Mutational analysis of a minibinder against a MazG domain protein

The starting design was a helical minibinder of 76 residues, modelled with its second and third helices against a MazG nucleotide pyrophosphohydrolase domain-containing protein from Alteromonadaceae.

Target sequence: MTSTKVDGLDFKESVGNAKSQLSAAQQIQLDAKALGFDWPDVQPVFAKVLEELDEVKEAVAHQTKAQVIEELGDLLFAVVNLARHLDVPAEHALQLANQKFNQRFGAVKAIAEQRNINMKLADIDTLERIWLEVKSKK

Starting design: SNNMTPEEARRELERLKRIIEALLEELARTKDYRRRREIRRKITRYYAMWWRIVKDYGIGAEEGNELFRLIRASYQ

Predicted starting complex, target first:
Amino acid sequence: MTSTKVDGLDFKESVGNAKSQLSAAQQIQLDAKALGFDWPDVQPVFAKVLEELDEVKEAVAHQTKAQVIEELGDLLFAVVNLARHLDVPAEHALQLANQKFNQRFGAVKAIAEQRNINMKLADIDTLERIWLEVKSKK
Amino acid sequence: SNNMTPEEARRELERLKRIIEALLEELARTKDYRRRREIRRKITRYYAMWWRIVKDYGIGAEEGNELFRLIRASYQ
């Protein structure tokens, strides 16, 4: 972590809270791996993701909001771990998904405007057809 | 290196499969959220032991993939 010094304060420490949590989770897992604490293969990591997803579903059905937050956090941590075992930085994978969605959604908005469609009032089937048009244009 | 013969490793895989199947049966009849969570953790732990053997001895990968499908179906 590179420190930024402003008037005697470690500004990087303050701004460090803006770092990606996906990258932080990956580093935590790498540190644990360095001490021998890691899964032997990616296959059980897939099983761990399924376990955590099922716990989220049960928390939604039967538990408190605090428990839903906890289990969702565990699921996200497991997905980062899956990415790491596939040699993919989770932050990068999510960045690409975000860019893809923003590009496609931007095109959807432009088409809706051109057709005088108020997206807030349109039914879901109308928006889905526009979305499919955007995806098919490659 | 590895401390089991291939035959011993195959018997260990069979043992792990029986344990996982018994846990899946227990899960199916368990209603308590805490107990269900504990059972799922055990299934994942024994499944990791399965893949340790696959990695160390080069056997059981196909059966491990079939076992994953069984686990997934149980969590629906």

Along binder helix 2, Arg36, Arg37 and Arg40 formed salt bridges with an acidic helical face of the target, while Tyr47, Ala48, Trp51 and Arg52 lay against the target's Trp39–Pro40 loop and the adjoining helix. From binder helix 3, Phe68, Arg72 and Tyr75 converged on target Leu50. All structures and binding effects described here were computed, not measured. Each variant was compared with its parent, the best design up to that point, which was retained unless stated otherwise.

1. Y47L, in helix 2, was predicted to impair binding. Tyrosine had rested on target Gln43, Pro44 and Ala47, whereas leucine only grazed the latter two. The smaller side chain apparently could not cover this patch as the aromatic ring had.

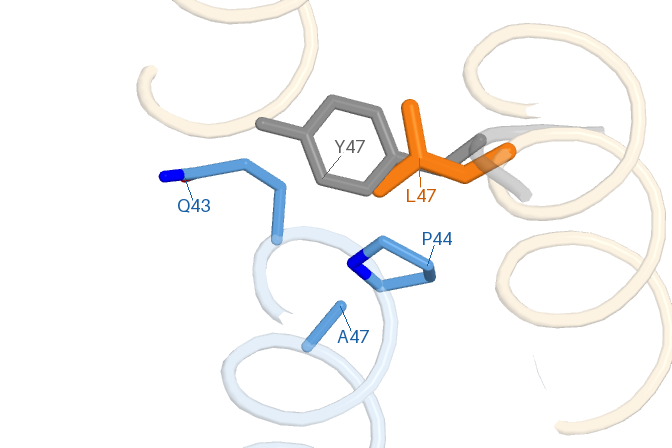
Y47L beside target Gln43, Pro44 and Ala47, with the old side chain in gray, the new in orange and target residues in blue. Each close-up shows one of several predicted models, with close polar atoms joined by dashes; the description keeps to bonds found in a majority of the models.

2. W51A+Y75F was expected to be a much weaker binder. In the parent, Trp51 of helix 2 had covered target Asp41, Gln43 and Pro44, and Tyr75 of helix 3 had met target Leu50, Glu51 and Asp54. The variant could not be placed reliably, and the losses of the indole and the hydroxyl could not be separated.

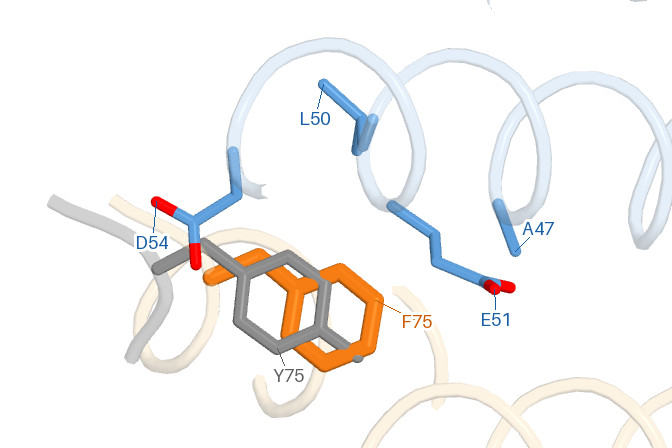
Y75F with target Ala47, Leu50, Glu51 and Asp54.

3. Y33I+R52W, both in helix 2, was predicted to improve binding and became the parent. Isoleucine gave up tyrosine's hydrogen bond to target His62 but stayed against His62 and Gln63 and also reached Glu58. Tryptophan, like arginine before it, lay on target Pro40, where an aromatic face may suit the proline ring better. Either mutation could have supplied the gain, which came despite binder Arg37 losing its salt bridge to target Glu55.

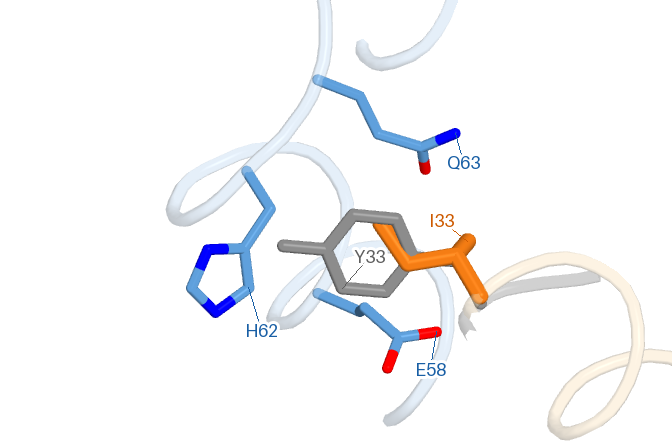
Y33I with target Glu58, His62 and Gln63.

4. On its own, W51A greatly impaired predicted binding. Alanine kept contact with target Pro44 but lost Asp41 and Gln43, and the return of the salt bridge from binder Arg37 to target Glu55 did not compensate. The broad indole seemed necessary here, and its removal may have sufficed to explain variant 2.

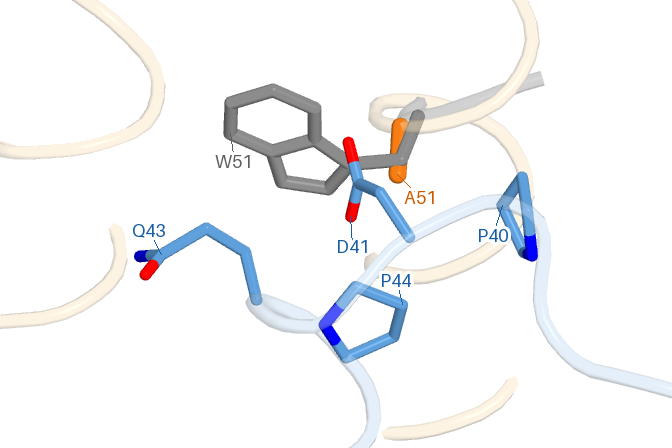
W51A with target Pro40, Asp41, Gln43 and Pro44.

5. F68L, in helix 3, gave what was expected to be a stronger binder and was carried forward. Leucine preserved phenylalanine's contacts with target Phe46 and Ala47 while losing Leu50. A smaller hydrophobic residue may have fitted more easily, but the contacts alone did not explain the gain.

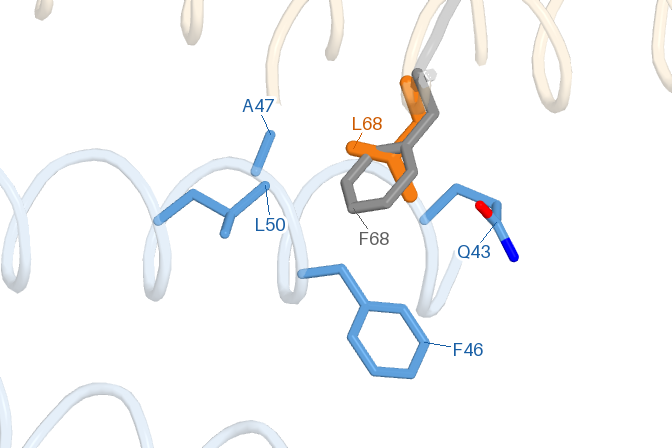
F68L with target Gln43, Phe46, Ala47 and Leu50.

6. Y47I was predicted to impair binding severely. Of tyrosine's target partners, Gln43, Pro44 and Ala47, isoleucine retained only Pro44, and binder Leu68 shifted from target Phe46 to Gln43. As with leucine, a branched aliphatic side chain seemed a poor substitute for the flat ring.

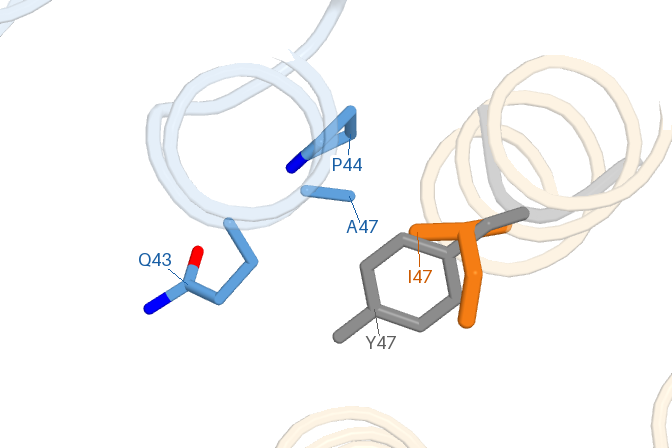
Y47I with target Gln43, Pro44 and Ala47.

7. With R40K+A48K, both in helix 2, predicted binding improved, and this variant became the parent. Lys40 preserved arginine's salt bridges to target Asp54, Glu55 and Glu58, although it no longer packed against Glu55. Where alanine had touched target Trp39 and Pro44, binder Lys48 lay on Trp39 and Pro40, and binder Trp51 also gained contact with Pro40. Fuller coverage of the loop may have helped, but neither mutation was tested alone.

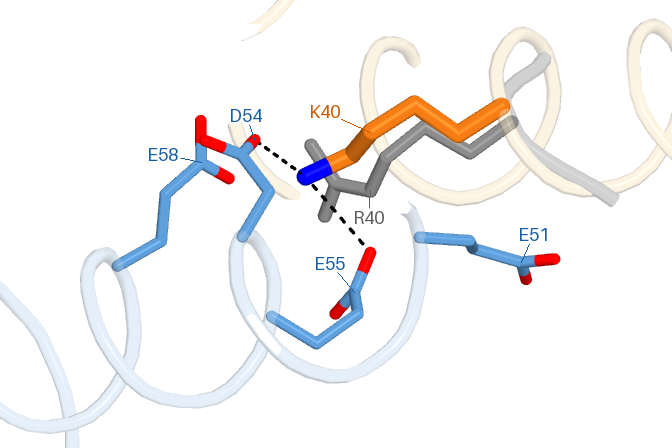
R40K with target Glu51, Asp54, Glu55 and Glu58.

8. K40E+T44A was expected to bind far more weakly. It yielded no dependable model of the complex. Glutamate put a negative charge where lysine had paired with target Asp54, Glu55 and Glu58. One turn along helix 2, alanine removed the hydroxyl through which Thr44 had hydrogen-bonded to target Glu51. Both changes plausibly contributed.

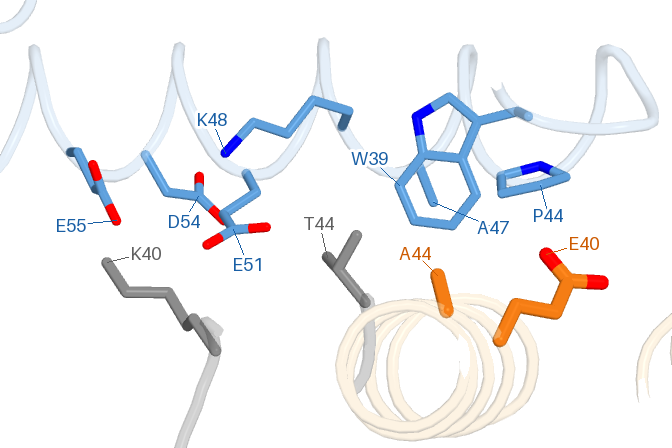
K40E+T44A with target Trp39, Lys48, Glu51, Asp54 and Glu55.

9. A large loss of binding was predicted for R37H+Y75P. In helix 2, histidine touched target Glu55 and Glu58 but lacked arginine's salt bridge to Glu55 and hydrogen bond to Gln63; binder Lys40 also lost its bridge to Glu55. Proline, which tends to disrupt helices, held no stable contact, whereas Tyr75 had met target Leu50, Glu51 and Asp54 and made a backbone hydrogen bond to Lys57. Either site could have been responsible.

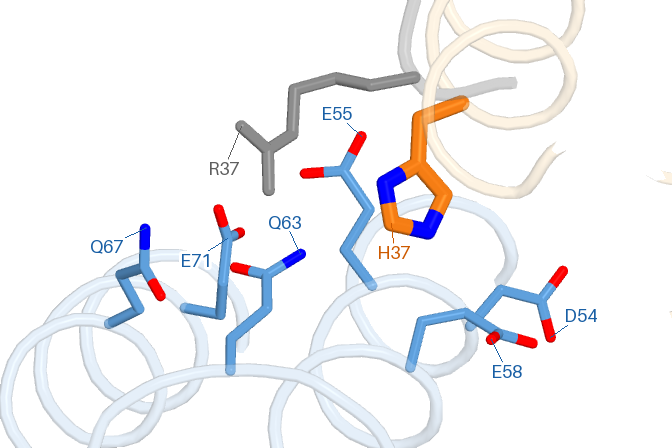
R37H with target Glu55, Glu58, Gln63 and Glu71.

10. K40N was expected to be a much weaker binder. The short, neutral asparagine only brushed target Glu51 and Asp54, and lysine's salt bridges disappeared, as did the hydrogen bonds from binder Arg37 and Tyr75. Binder Arg41 picked up target Glu55, but a positive charge at that neighbouring position apparently could not replace the one at 40.

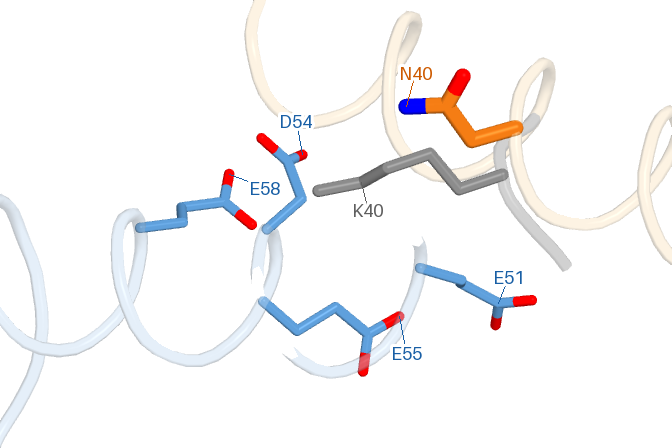
K40N with target Glu51, Asp54, Glu55 and Glu58.

11. K48R+Y75D sharply impaired predicted binding. No trustworthy binding pose emerged. Arginine kept the charge of binder Lys48 but brought a bulkier tip toward target Trp39 and Pro40. Aspartate replaced the ring that had covered target Leu50 with a carboxylate that Glu51 and Asp54 might repel, although its share of the loss was unknown.

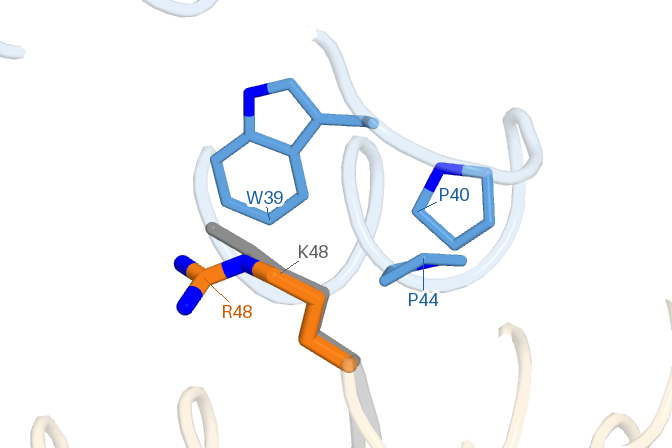
K48R, overlaid on the parent's pose, with target Trp39, Pro40 and Pro44.

12. R36M+K40A was predicted to impair binding greatly. Methionine in helix 2 made no lasting contact in place of arginine's salt bridge to target Glu58, and alanine scarcely reached target Glu51. Binder Arg37 also lost its hold on target Glu55 and Gln63. New bridges from binder Arg41 to target Glu51 and Glu55 seemed insufficient to offset the charge removed from this acidic face.

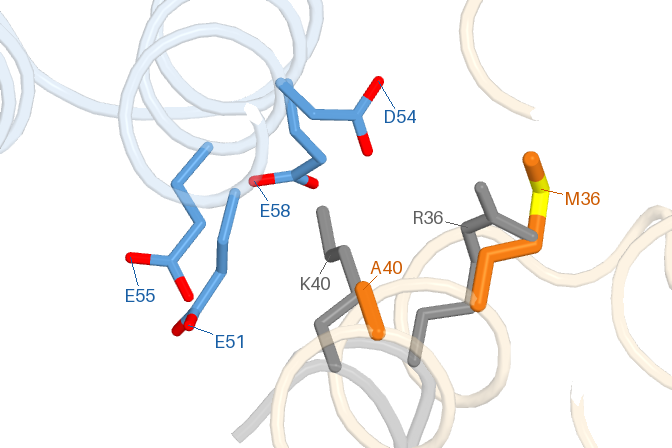
R36M+K40A with target Glu51, Asp54, Glu55 and Glu58.

13. A far weaker binder was expected from Y47Q. Its position on the target was uncertain, so new contacts could not be assigned. Flexible, polar glutamine presumably failed, like leucine and isoleucine, to reproduce tyrosine's broad contact with target Gln43, Pro44 and Ala47.

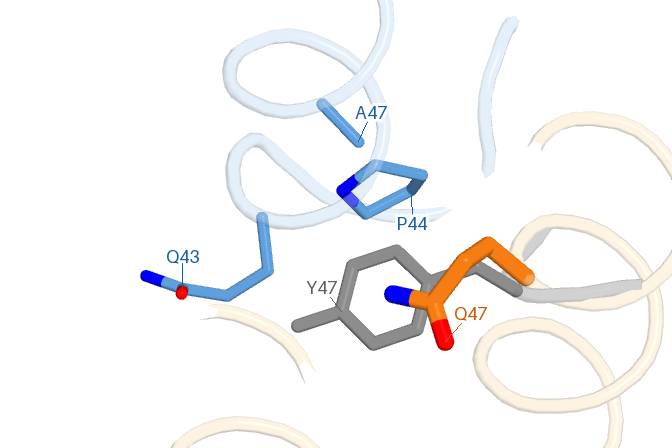
Y47Q, overlaid on the parent's pose, with target Gln43, Pro44 and Ala47.

14. For R37E+K48R, binding was predicted to be heavily impaired. The complex could not be modelled with confidence. Glutamate reversed the charge that had paired with target Glu55, making repulsion a likely factor. Arginine again replaced the lysine on target Trp39 and Pro40, but without a single mutant its effect remained unresolved.

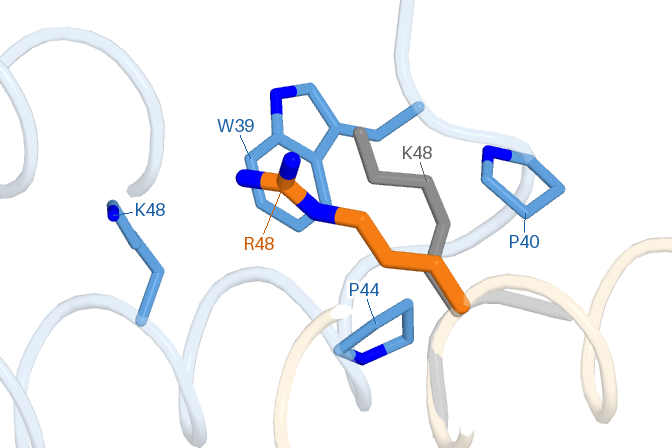
K48R, overlaid on the parent's pose, with target Trp39, Pro40, Pro44 and Lys48.

15. K40Y was expected to be a far weaker binder. No reliable arrangement of the two proteins was found. Tyrosine is large and can donate a hydrogen bond, but lacks the charge with which lysine engaged target Asp54, Glu55 and Glu58. Together with K40N, this suggested that neither bulk nor polarity could stand in for a cation.

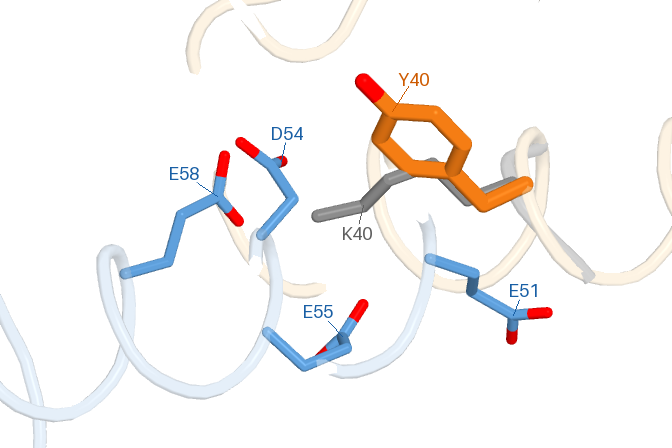
K40Y, overlaid on the parent's pose, with target Glu51, Asp54, Glu55 and Glu58.

16. R41K+T44S, both in helix 2, impaired predicted binding. Lysine, like Arg41, only skimmed target Glu51. Threonine had nestled against target Trp39 and Lys48 and hydrogen-bonded to Glu51, whereas serine met them only lightly. The contacts pointed to threonine's missing methyl group, although the mutations were not separated.

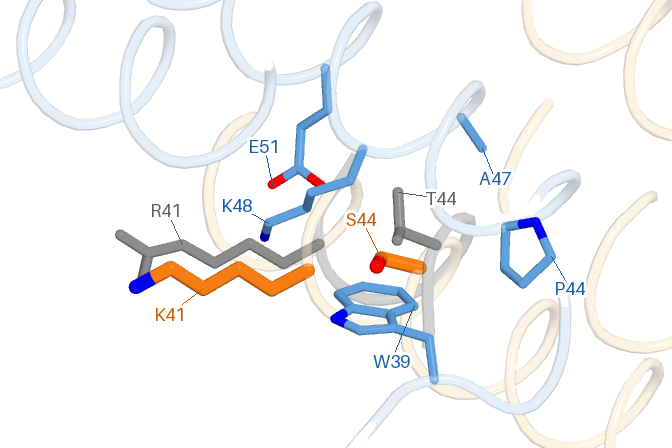
R41K+T44S with target Trp39, Lys48 and Glu51.

17. K40E+K55Y was predicted to impair binding profoundly. The variant had no well-defined placement. Glutamate again faced the target's carboxylates in place of lysine, which could account for the loss. The effect of tyrosine, replacing a helix 2 lysine that had rested on target Pro40, could not be judged.

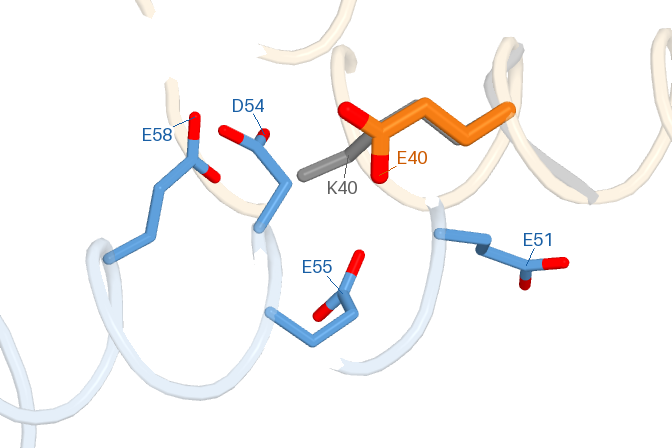
K40E, overlaid on the parent's pose, with target Glu51, Asp54, Glu55 and Glu58.

18. K48Q+Y75F was expected to be a much weaker binder. Glutamine kept lysine's contacts with target Trp39 and Pro40 but lacked its charge. Phenylalanine stayed on target Leu50 and Glu51 while losing tyrosine's contact with Asp54 and the backbone hydrogen bond to Lys57. The missing charge, the missing hydroxyl or both may have mattered.

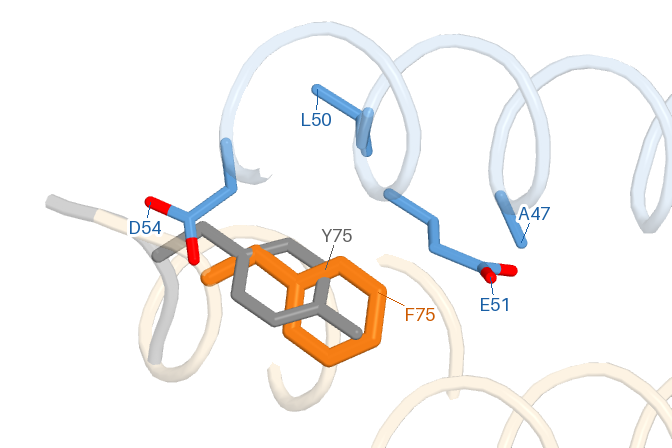
Y75F with target Ala47, Leu50, Glu51 and Asp54.

The best design overall was variant 7, which carried Y33I+R40K+A48K+R52W+F68L. It was expected to be a much stronger binder than the starting design, and its interface was predicted with confidence.

Final design: SNNMTPEEARRELERLKRIIEALLEELARTKDIRRRREIKRKITRYYKMWWWIVKDYGIGAEEGNELLRLIRASYQ

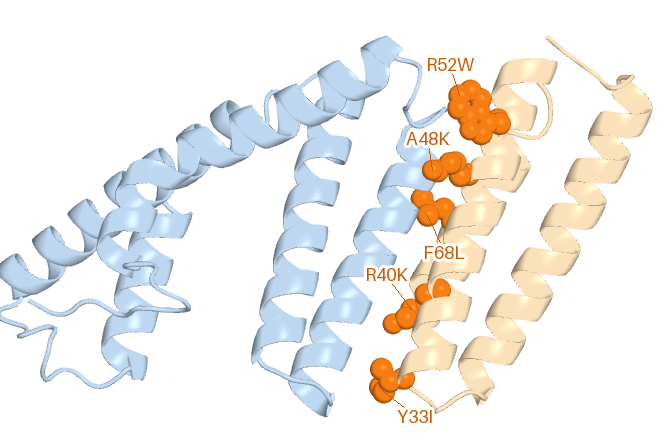
The final complex, with the target in pale blue, the binder in pale orange and side chains that differ from the start as orange spheres.

Against this target, the predictions favored positive charge opposite the acidic helix and broad aromatic surfaces near the loop. The clearest preferences in the binder were lysine or arginine at position 40, facing target Asp54, Glu55 and Glu58, and Tyr47 and Trp51 over target Gln43 and Pro44. Leucine was preferred to phenylalanine at binder position 68, beside target Phe46 and Ala47. Combined mutations lent less direct support to keeping binder Arg36 and Arg37 for salt bridges, Thr44 for packing and hydrogen bonding, and Tyr75 against target Leu50 and Asp54. Binder Ile33, Lys48 and Trp52 likewise entered only in pairs of mutations. The predictions argued against neutral or acidic residues at position 40, acidic residues elsewhere along the acidic face, and smaller, nonaromatic side chains at positions 47 and 51.